Biochemist: Which surface does this minibinder cover? The target is tryptophan synthase subunit beta from Fructobacillus, possibly a single domain.

Target sequence: MTTTVKDYLKLLNKNYSDTVADLLMKYGPAKDDYYSETSYEAFIAGKSDELKNGDFSRYDEGLYCHHIDANRYHNLYSPDSIREDKYPFAPQERRRLVYCNLIEHAILHTQIALATNNEFGFSELTNHLLPNIQKWYIDQEQIMYHRDDKAYEVAYLSPEDANKLVLYMKAKVRE

Starting binder: MSEEEKQELHEQMKQVYGPDVTYDDFLVFLDTVQKGLPDEAFTDEEPDEYFLRLIKESRERNQ

The predicted pose of the binder on its target:
Amino acid sequence: MTTTVKDYLKLLNKNYSDTVADLLMKYGPAKDDYYSETSYEAFIAGKSDELKNGDFSRYDEGLYCHHIDANRYHNLYSPDSIREDKYPFAPQERRRLVYCNLIEHAILHTQIALATNNEFGFSELTNHLLPNIQKWYIDQEQIMYHRDDKAYEVAYLSPEDANKLVLYMKAKVRE
Amino acid sequence: MSEEEKQELHEQMKQVYGPDVTYDDFLVFLDTVQKGLPDEAFTDEEPDEYFLRLIKESRERNQ
């Protein structure tokens, strides 16, 4: 069953918290914390230089793992940012994670940017997510890697439909 | 939104909806998207049909 442009526009039309709720219903809860709590505490305390990933990934199903608290913290995935700014562990907990496909990921960041006057979400949206949608679906480049096959497949849109969604997202976040 | 950004997005809208999209049409689109589409854009029509109707009504009002 393929999600349509109409379905994505309806999702985009919601606020961030409602979209997170819908995606939690669609994909279920995260499989694990993003980082092991014990390794995180040791890392923050300076006792270890190694953060251990939890077993959260569903990229083999074509899904990204989004930090729900990306509306309040920059670069929650980054060990450097975590240590530099001493981020609390709570944003890494599985109940603060949500799975999404590429289009849904861009929608989440559009909604974050809108809600935060582009303080959060905008850079990821404009520098990575929208360019990736452009590359994969609008330009239809042949340089995709095998590991990305599922991510491409589950969020597939025709060039016409992808262009429309990109137009809407840009319209929502441009100041 | 800067005037430059509006002009760029207007050009993109023409690529999506056709070269006949005027700047005034684009401003109707922009205002509607920023405010959020109403439920009837999804239940009674398709979003494209909803916008075409809004543009037609706006043009008639400004005659």
């Amino acid at each position: 069953m393929t999600t349509t442009v109409k379905d994505y526009l309806k999702l985009l039309n919601k606020n961030y918290s409602d979209t997170v709720a819908d995606l939690l219903m669609k994909y279920g809860p995260a499989k694990d914390d993003y980082y092991s709590e014990t390794s995180y505490e040791a890392f923050i305390a300076g006792k270890s230089d190694e953060l251990k990933n939890g077993d959260f990934s569903r990229y083999d199903e074509g899904l990204y793992c989004h930090h729900i608290d990306a509306n309040r913290y920059h670069n929650l995935y980054s060990p450097d940012s975590i240590r530099e700014d001493k981020y609390p562990f709570a944003p890494q907990e599985r109940r603060r994670l949500v799975y999404c496909n590429l289009i849904e990921h861009a929608i989440l960041h559009t909604q974050i940017a809108l809600a935060t006057n582009n303080e959060f979400g905008f850079s990821e949206l404009t520098n990575h997510l929208l360019p990736n949608i452009q590359k994969w679906y609008i330009d239809q480049e042949q340089i995709m890697y095998h590991r990305d096959d599922k991510a491409y497949e589950v969020a597939y849109l025709s060039p016409e439909d992808a262009n429309k969604l990109v137009l809407y997202m840009k319209a929502k976040v441009r100041e | 939104m800067s005037e430059e950004e509006k002009q760029e997005l207007h050009e993109q809208m023409k690529q999506v909806y056709g070269p006949d999209v005027t700047y005034d049409d684009f401003l109707v689109f922009l205002d509607t998207v920023q405010k959020g589409l109403p439920d009837e854009a999804f239940t009674d029509e398709e979003p494209d049909e909803y916008f075409l109707r809004l543009i037609k009504e706006s043009r008639e009002r400004n005659q």

Structural biologist: It covers two helical patches. Target L167, Y168 and A171 form a largely nonpolar surface bordered by N163, K164, K170, K172 and R174, while target K6, L9, K10 and N13 lie alongside. All structures and changes in binding here come from computation, not measurement.

Biochemist: Taking residues as the binder's unless we say target, what do T43E and P47V do?

Structural biologist: Predicted affinity rises, so both carry forward into the running best. V47 keeps proline's contact with target L9, and E43 grazes target K6. That lysine gains a backbone hydrogen bond with D44 but loses its salt bridge with E46. Neither mutation can be credited alone.

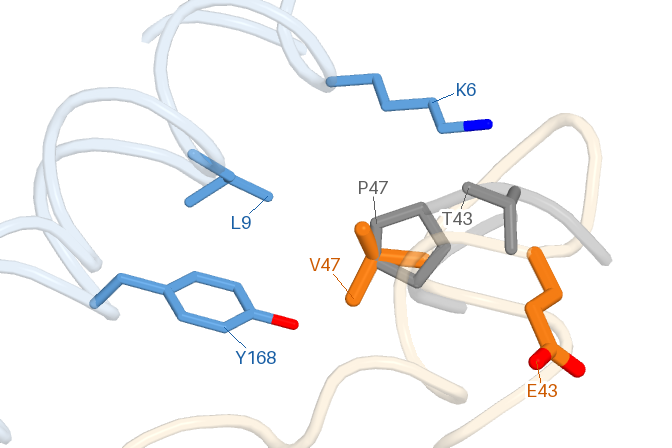
T43E and P47V near target K6, L9 and Y168, with old side chains gray, new ones orange and target residues blue. In every panel, a dashed line is a polar contact in that particular model; a bond that most other predictions lack is treated as absent in the text.

Biochemist: What about Q12D with F42E?

Structural biologist: They are expected to hurt badly. Q12 hydrogen-bonds to target N163 and touches target L167, whereas D12 forms a salt bridge with target K170. F42 lies against target K6, L9, K10 and N13, but E42 makes no lasting contact. Those lysines probably offer the ring their hydrocarbon stems, which would suit a carboxylate poorly.

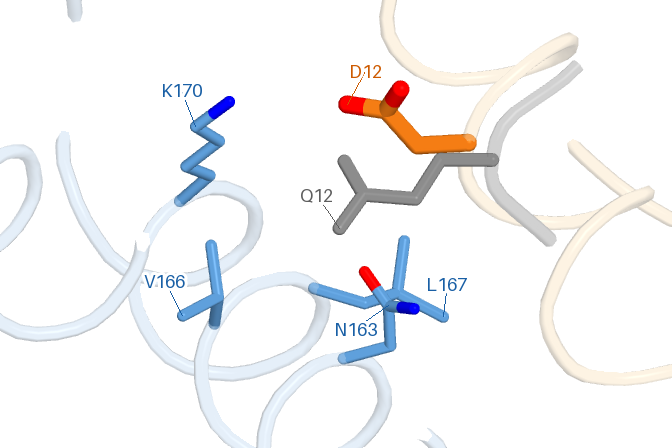
Q12D beside target N163, V166, L167 and K170.

Biochemist: And Y17M with F42V?

Structural biologist: Predicted affinity falls steeply. M17 touches target Y168 without tyrosine's hydrogen bond. V42 keeps target K10 and N13 but loses target K6 and L9, suggesting that valine is too small to span the patch.

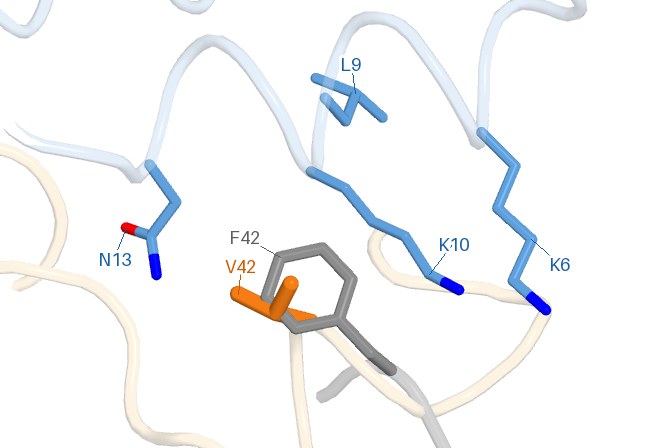
F42V with target K6, L9, K10 and N13.

Biochemist: How do V16L and F42D fare?

Structural biologist: This pair is expected to reduce affinity greatly. L16 meets target N163, K164 and L167 just as valine does, while D42 loses all the ring's contacts, making it the likelier cause.

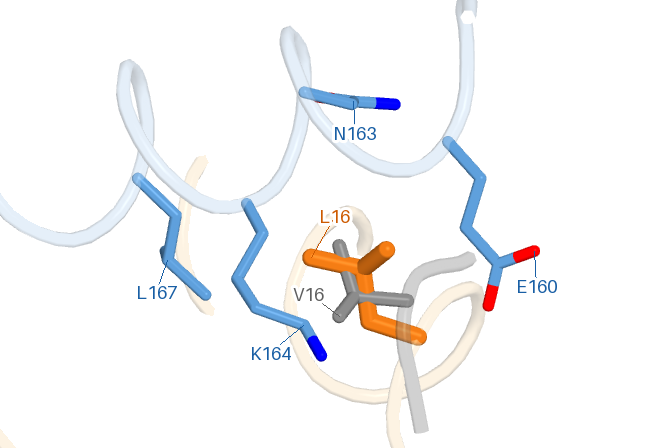
V16L among target E160, N163, K164 and L167.

Biochemist: What happens with M13F, Y50F and F51M?

Structural biologist: Together they are expected to help, and they join the running best. Position 13 still touches target L167, position 51 still touches target Y168, and position 50 stays off the interface. F29 gains contact with target A171, and V33 with target K172, perhaps through repacking within the binder.

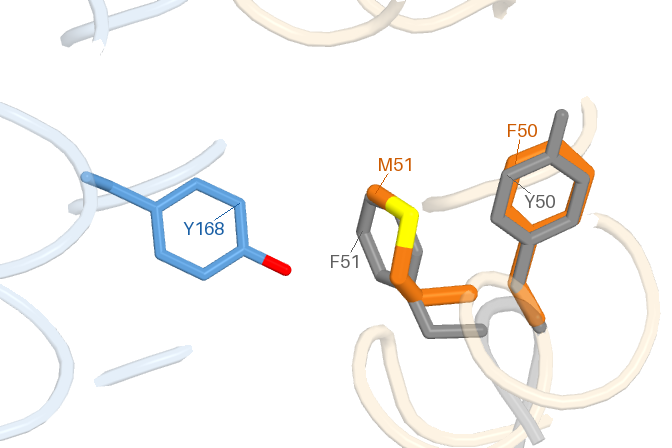
F51M and Y50F with target Y168.

Biochemist: What of Y17I and E45Q?

Structural biologist: Predicted affinity falls. Y17 touches target L167 and hydrogen-bonds to target Y168; the shorter isoleucine does neither, and M51 also loses target Y168. Position 45 keeps its backbone hydrogen bond to target K6, so the missing tyrosine seems more important.

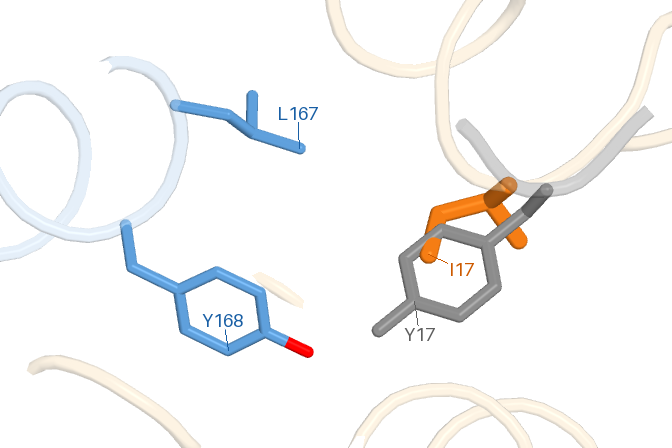
Y17I near target L167 and Y168.

Biochemist: Suppose the design has F13T, L37F and E43L?

Structural biologist: A large fall in affinity is predicted. F37 adds packing against target N13 and Y168, but T13 only skims target L167, and L43 loses the backbone hydrogen bond to target K6. Binder L9 and M51 also lose contacts, so the small, polar threonine may loosen the nonpolar cluster.

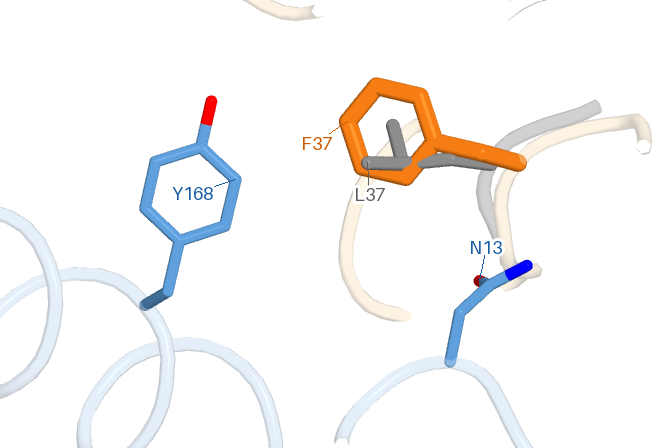
L37F beside target N13 and Y168.

Biochemist: And L37T with E43Y?

Structural biologist: These are expected to hurt considerably. The backbone hydrogen bonds from position 37 to target N13 and from 43 to target K6 disappear, and F42 loses target L9. The new side chains may alter how this stretch of backbone sits.

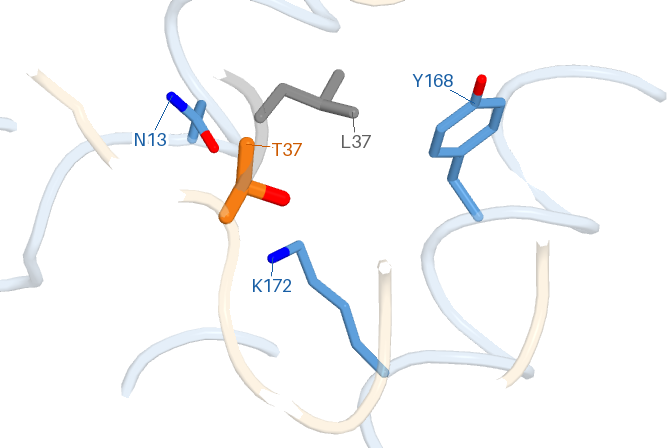
L37T with target N13, Y168 and K172.

Biochemist: How about Q12S, F42D and L52E?

Structural biologist: They are expected to reduce affinity. S12 lacks glutamine's hydrogen bonds to target N163 and K170, D42 disengages, and the binder shifts position. E52 gains a salt bridge with target K164, apparently too little to compensate.

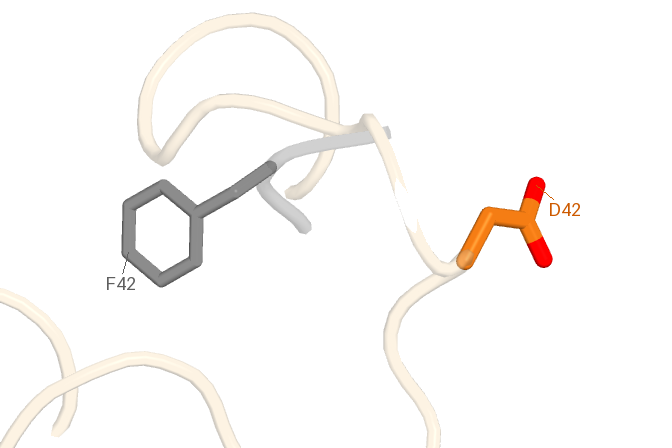
F42D, with the old binder superimposed on the new pose.

Biochemist: What do M1L and F29R give?

Structural biologist: Predicted affinity falls sharply. In the running best, M1 touches target R174 and F29 covers target L167, Y168 and A171. The variant cannot be placed reliably, so its contacts are unknown, but burying arginine's charge there would plausibly be costly.

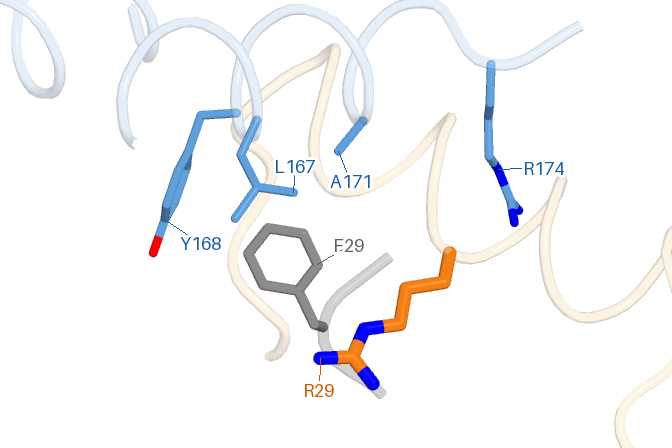
F29R overlaid on the earlier pose, with target L167, Y168, A171 and R174.

Biochemist: And S2T with E4A?

Structural biologist: The pair is expected to enhance affinity and enters the running best. Neither position holds a contact with the target before or after, so the contacts don't explain the gain.

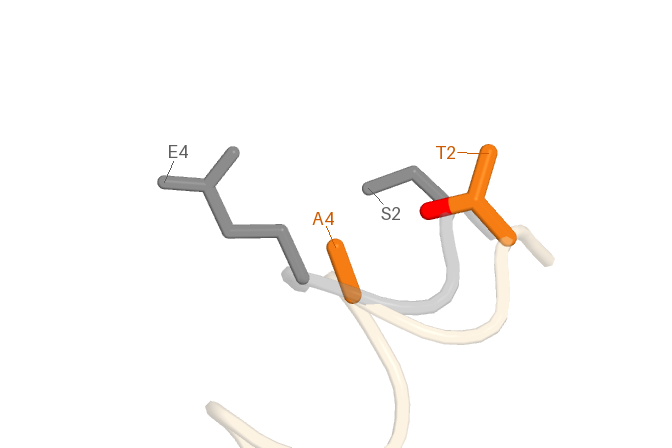
S2T and E4A on the binder.

Biochemist: Where do E8Y and L9F lead?

Structural biologist: To much lower predicted affinity. F9 keeps leucine's partners, target L167, K170 and A171, and position 8 remains peripheral. However, M1, Q12 and F42 lose packing against target R174, L167 and K6, respectively, possibly because the added bulk disturbs the fit.

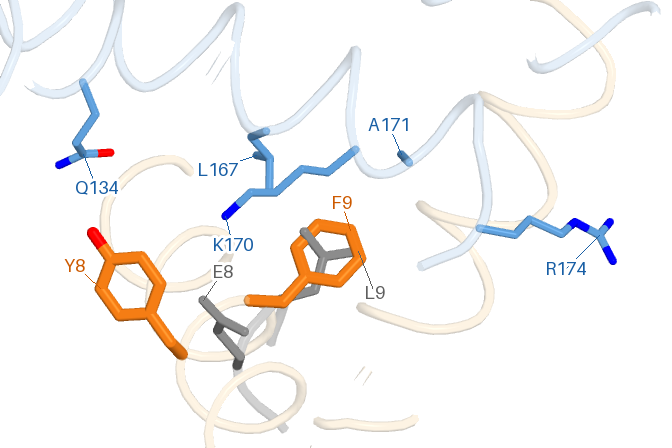
E8Y and L9F near target Q134, L167, K170, A171 and R174.

Biochemist: What about F29M with F42L?

Structural biologist: They are expected to hurt severely. M29 loses the ring's hold on target L167, Y168 and A171, and L42 retains only target L9 and K10. Both remain hydrophobic, which suggests that size and shape matter too.

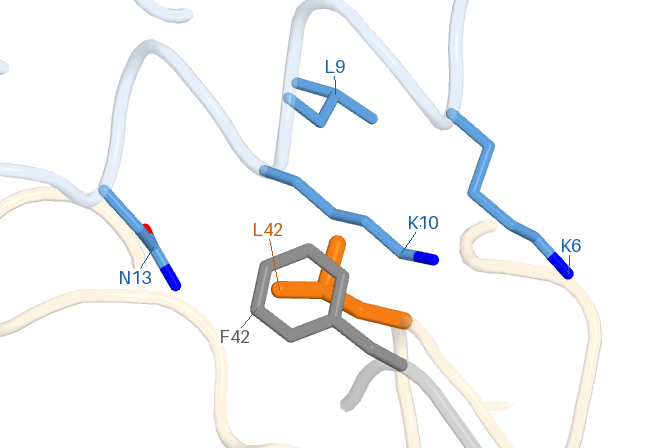
F42L beside target K6, L9, K10 and N13.

Biochemist: How does a design with L9K, F29I and G36Q compare?

Structural biologist: Its predicted affinity falls far below the running best. Binder L9 and F29 normally share target L167 and A171, while G36 brushes target N13 and K172. No dependable arrangement emerges for the variant, though adding charge and removing a ring could disrupt that nonpolar cluster.

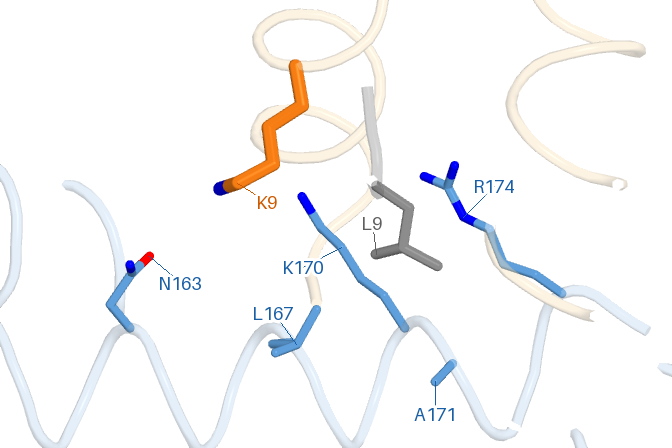
L9K overlaid on the earlier pose, with target N163, L167, K170, A171 and R174.

Biochemist: And V16M, V33L and V47W?

Structural biologist: These are expected to reduce affinity substantially. V16 sits against target N163, K164 and L167, V33 against target Y168, A171 and K172, and V47 against target L9. Every replacement is larger, so crowding is plausible, but the variant's placement is too uncertain to tell.

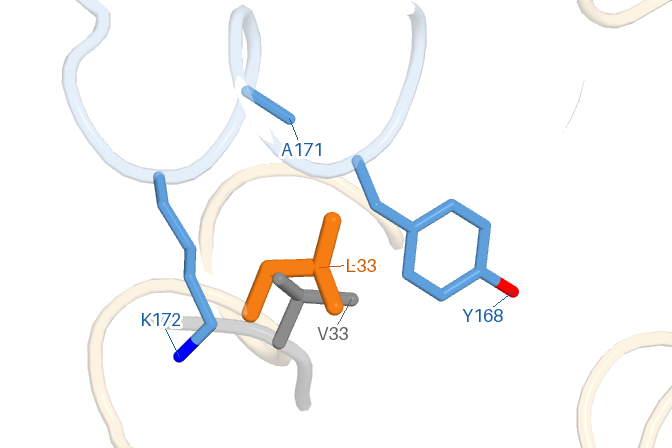
V33L with target Y168, A171 and K172.

Biochemist: What follows from E5D, Q34M and E46Y?

Structural biologist: Predicted affinity falls. Q34 hydrogen-bonds to the backbone of target A171, whereas methionine, lacking the amide, leans on target R174. That may be a poor trade. Position 5 stays marginal, and position 46 stays out of contact.

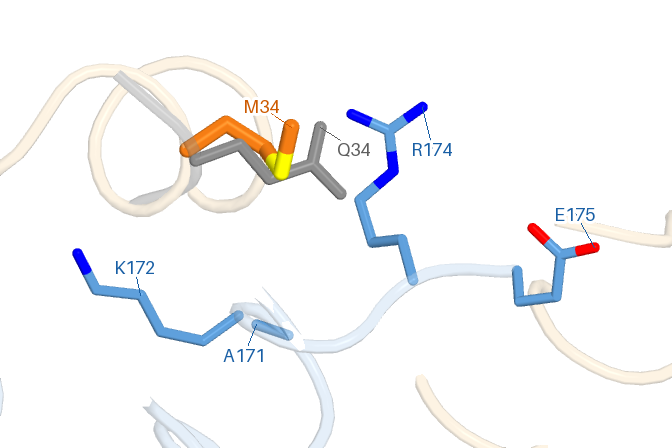
Q34M near target A171, K172, R174 and E175.

Biochemist: What about L9W with F42M?

Structural biologist: The combination is expected to hurt greatly. W9 reaches target R174 but gives up target L167. M42 keeps the backbone hydrogen bond to target K6, yet rests only against target K10, suggesting that a flexible chain cannot replace the broad ring.

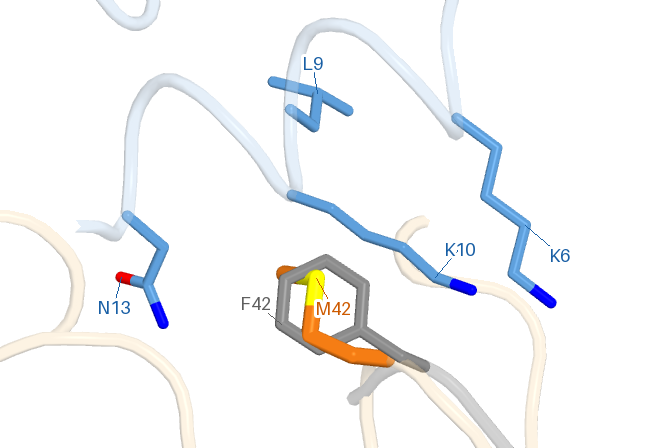
F42M among target K6, L9, K10 and N13.

Biochemist: Which design is best overall?

Structural biologist: The one carrying S2T, E4A, M13F, T43E, P47V, Y50F and F51M. Its predicted affinity is far above the starting design's, and its interface is modelled with confidence.

Final binder: MTEAEKQELHEQFKQVYGPDVTYDDFLVFLDTVQKGLPDEAFEDEEVDEFMLRLIKESRERNQ

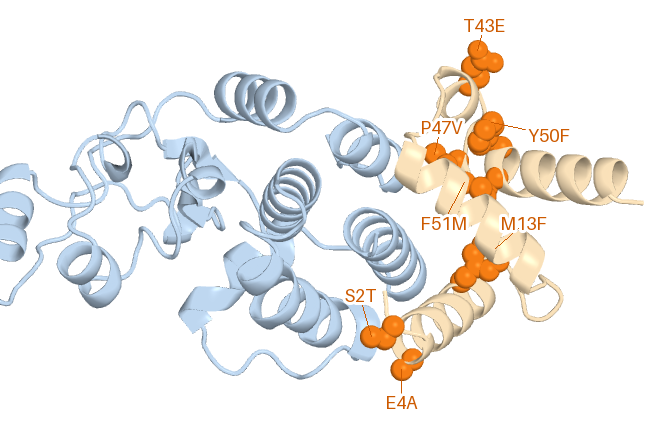
The final complex, with the target pale blue, the binder pale orange and side chains that differ from the start as orange spheres.

Biochemist: So what does this target want from a binder?

Structural biologist: The predictions favor nonpolar coverage of both patches. Around target L167, Y168 and A171, that means phenylalanine at 29, leucine at 9, a sizeable hydrophobic residue at 13, and compact valines at 16 and 33. Across target K6, L9, K10 and N13, it means phenylalanine at 42, supported by L37, V47 and backbone hydrogen bonds. At the edges, they favor side chains that hydrogen-bond: Q12 to target N163 and K170, Y17 to target Y168, and Q34 to the backbone of target A171. D48 adds a salt bridge with target K164.

They disfavor charge at 9 or 29, aromatic bulk at 9, and acidic or smaller nonpolar residues at 42, where nearby target lysines do not make an acid a good substitute. Because the mutations come in groups, each preference for a single position remains an inference.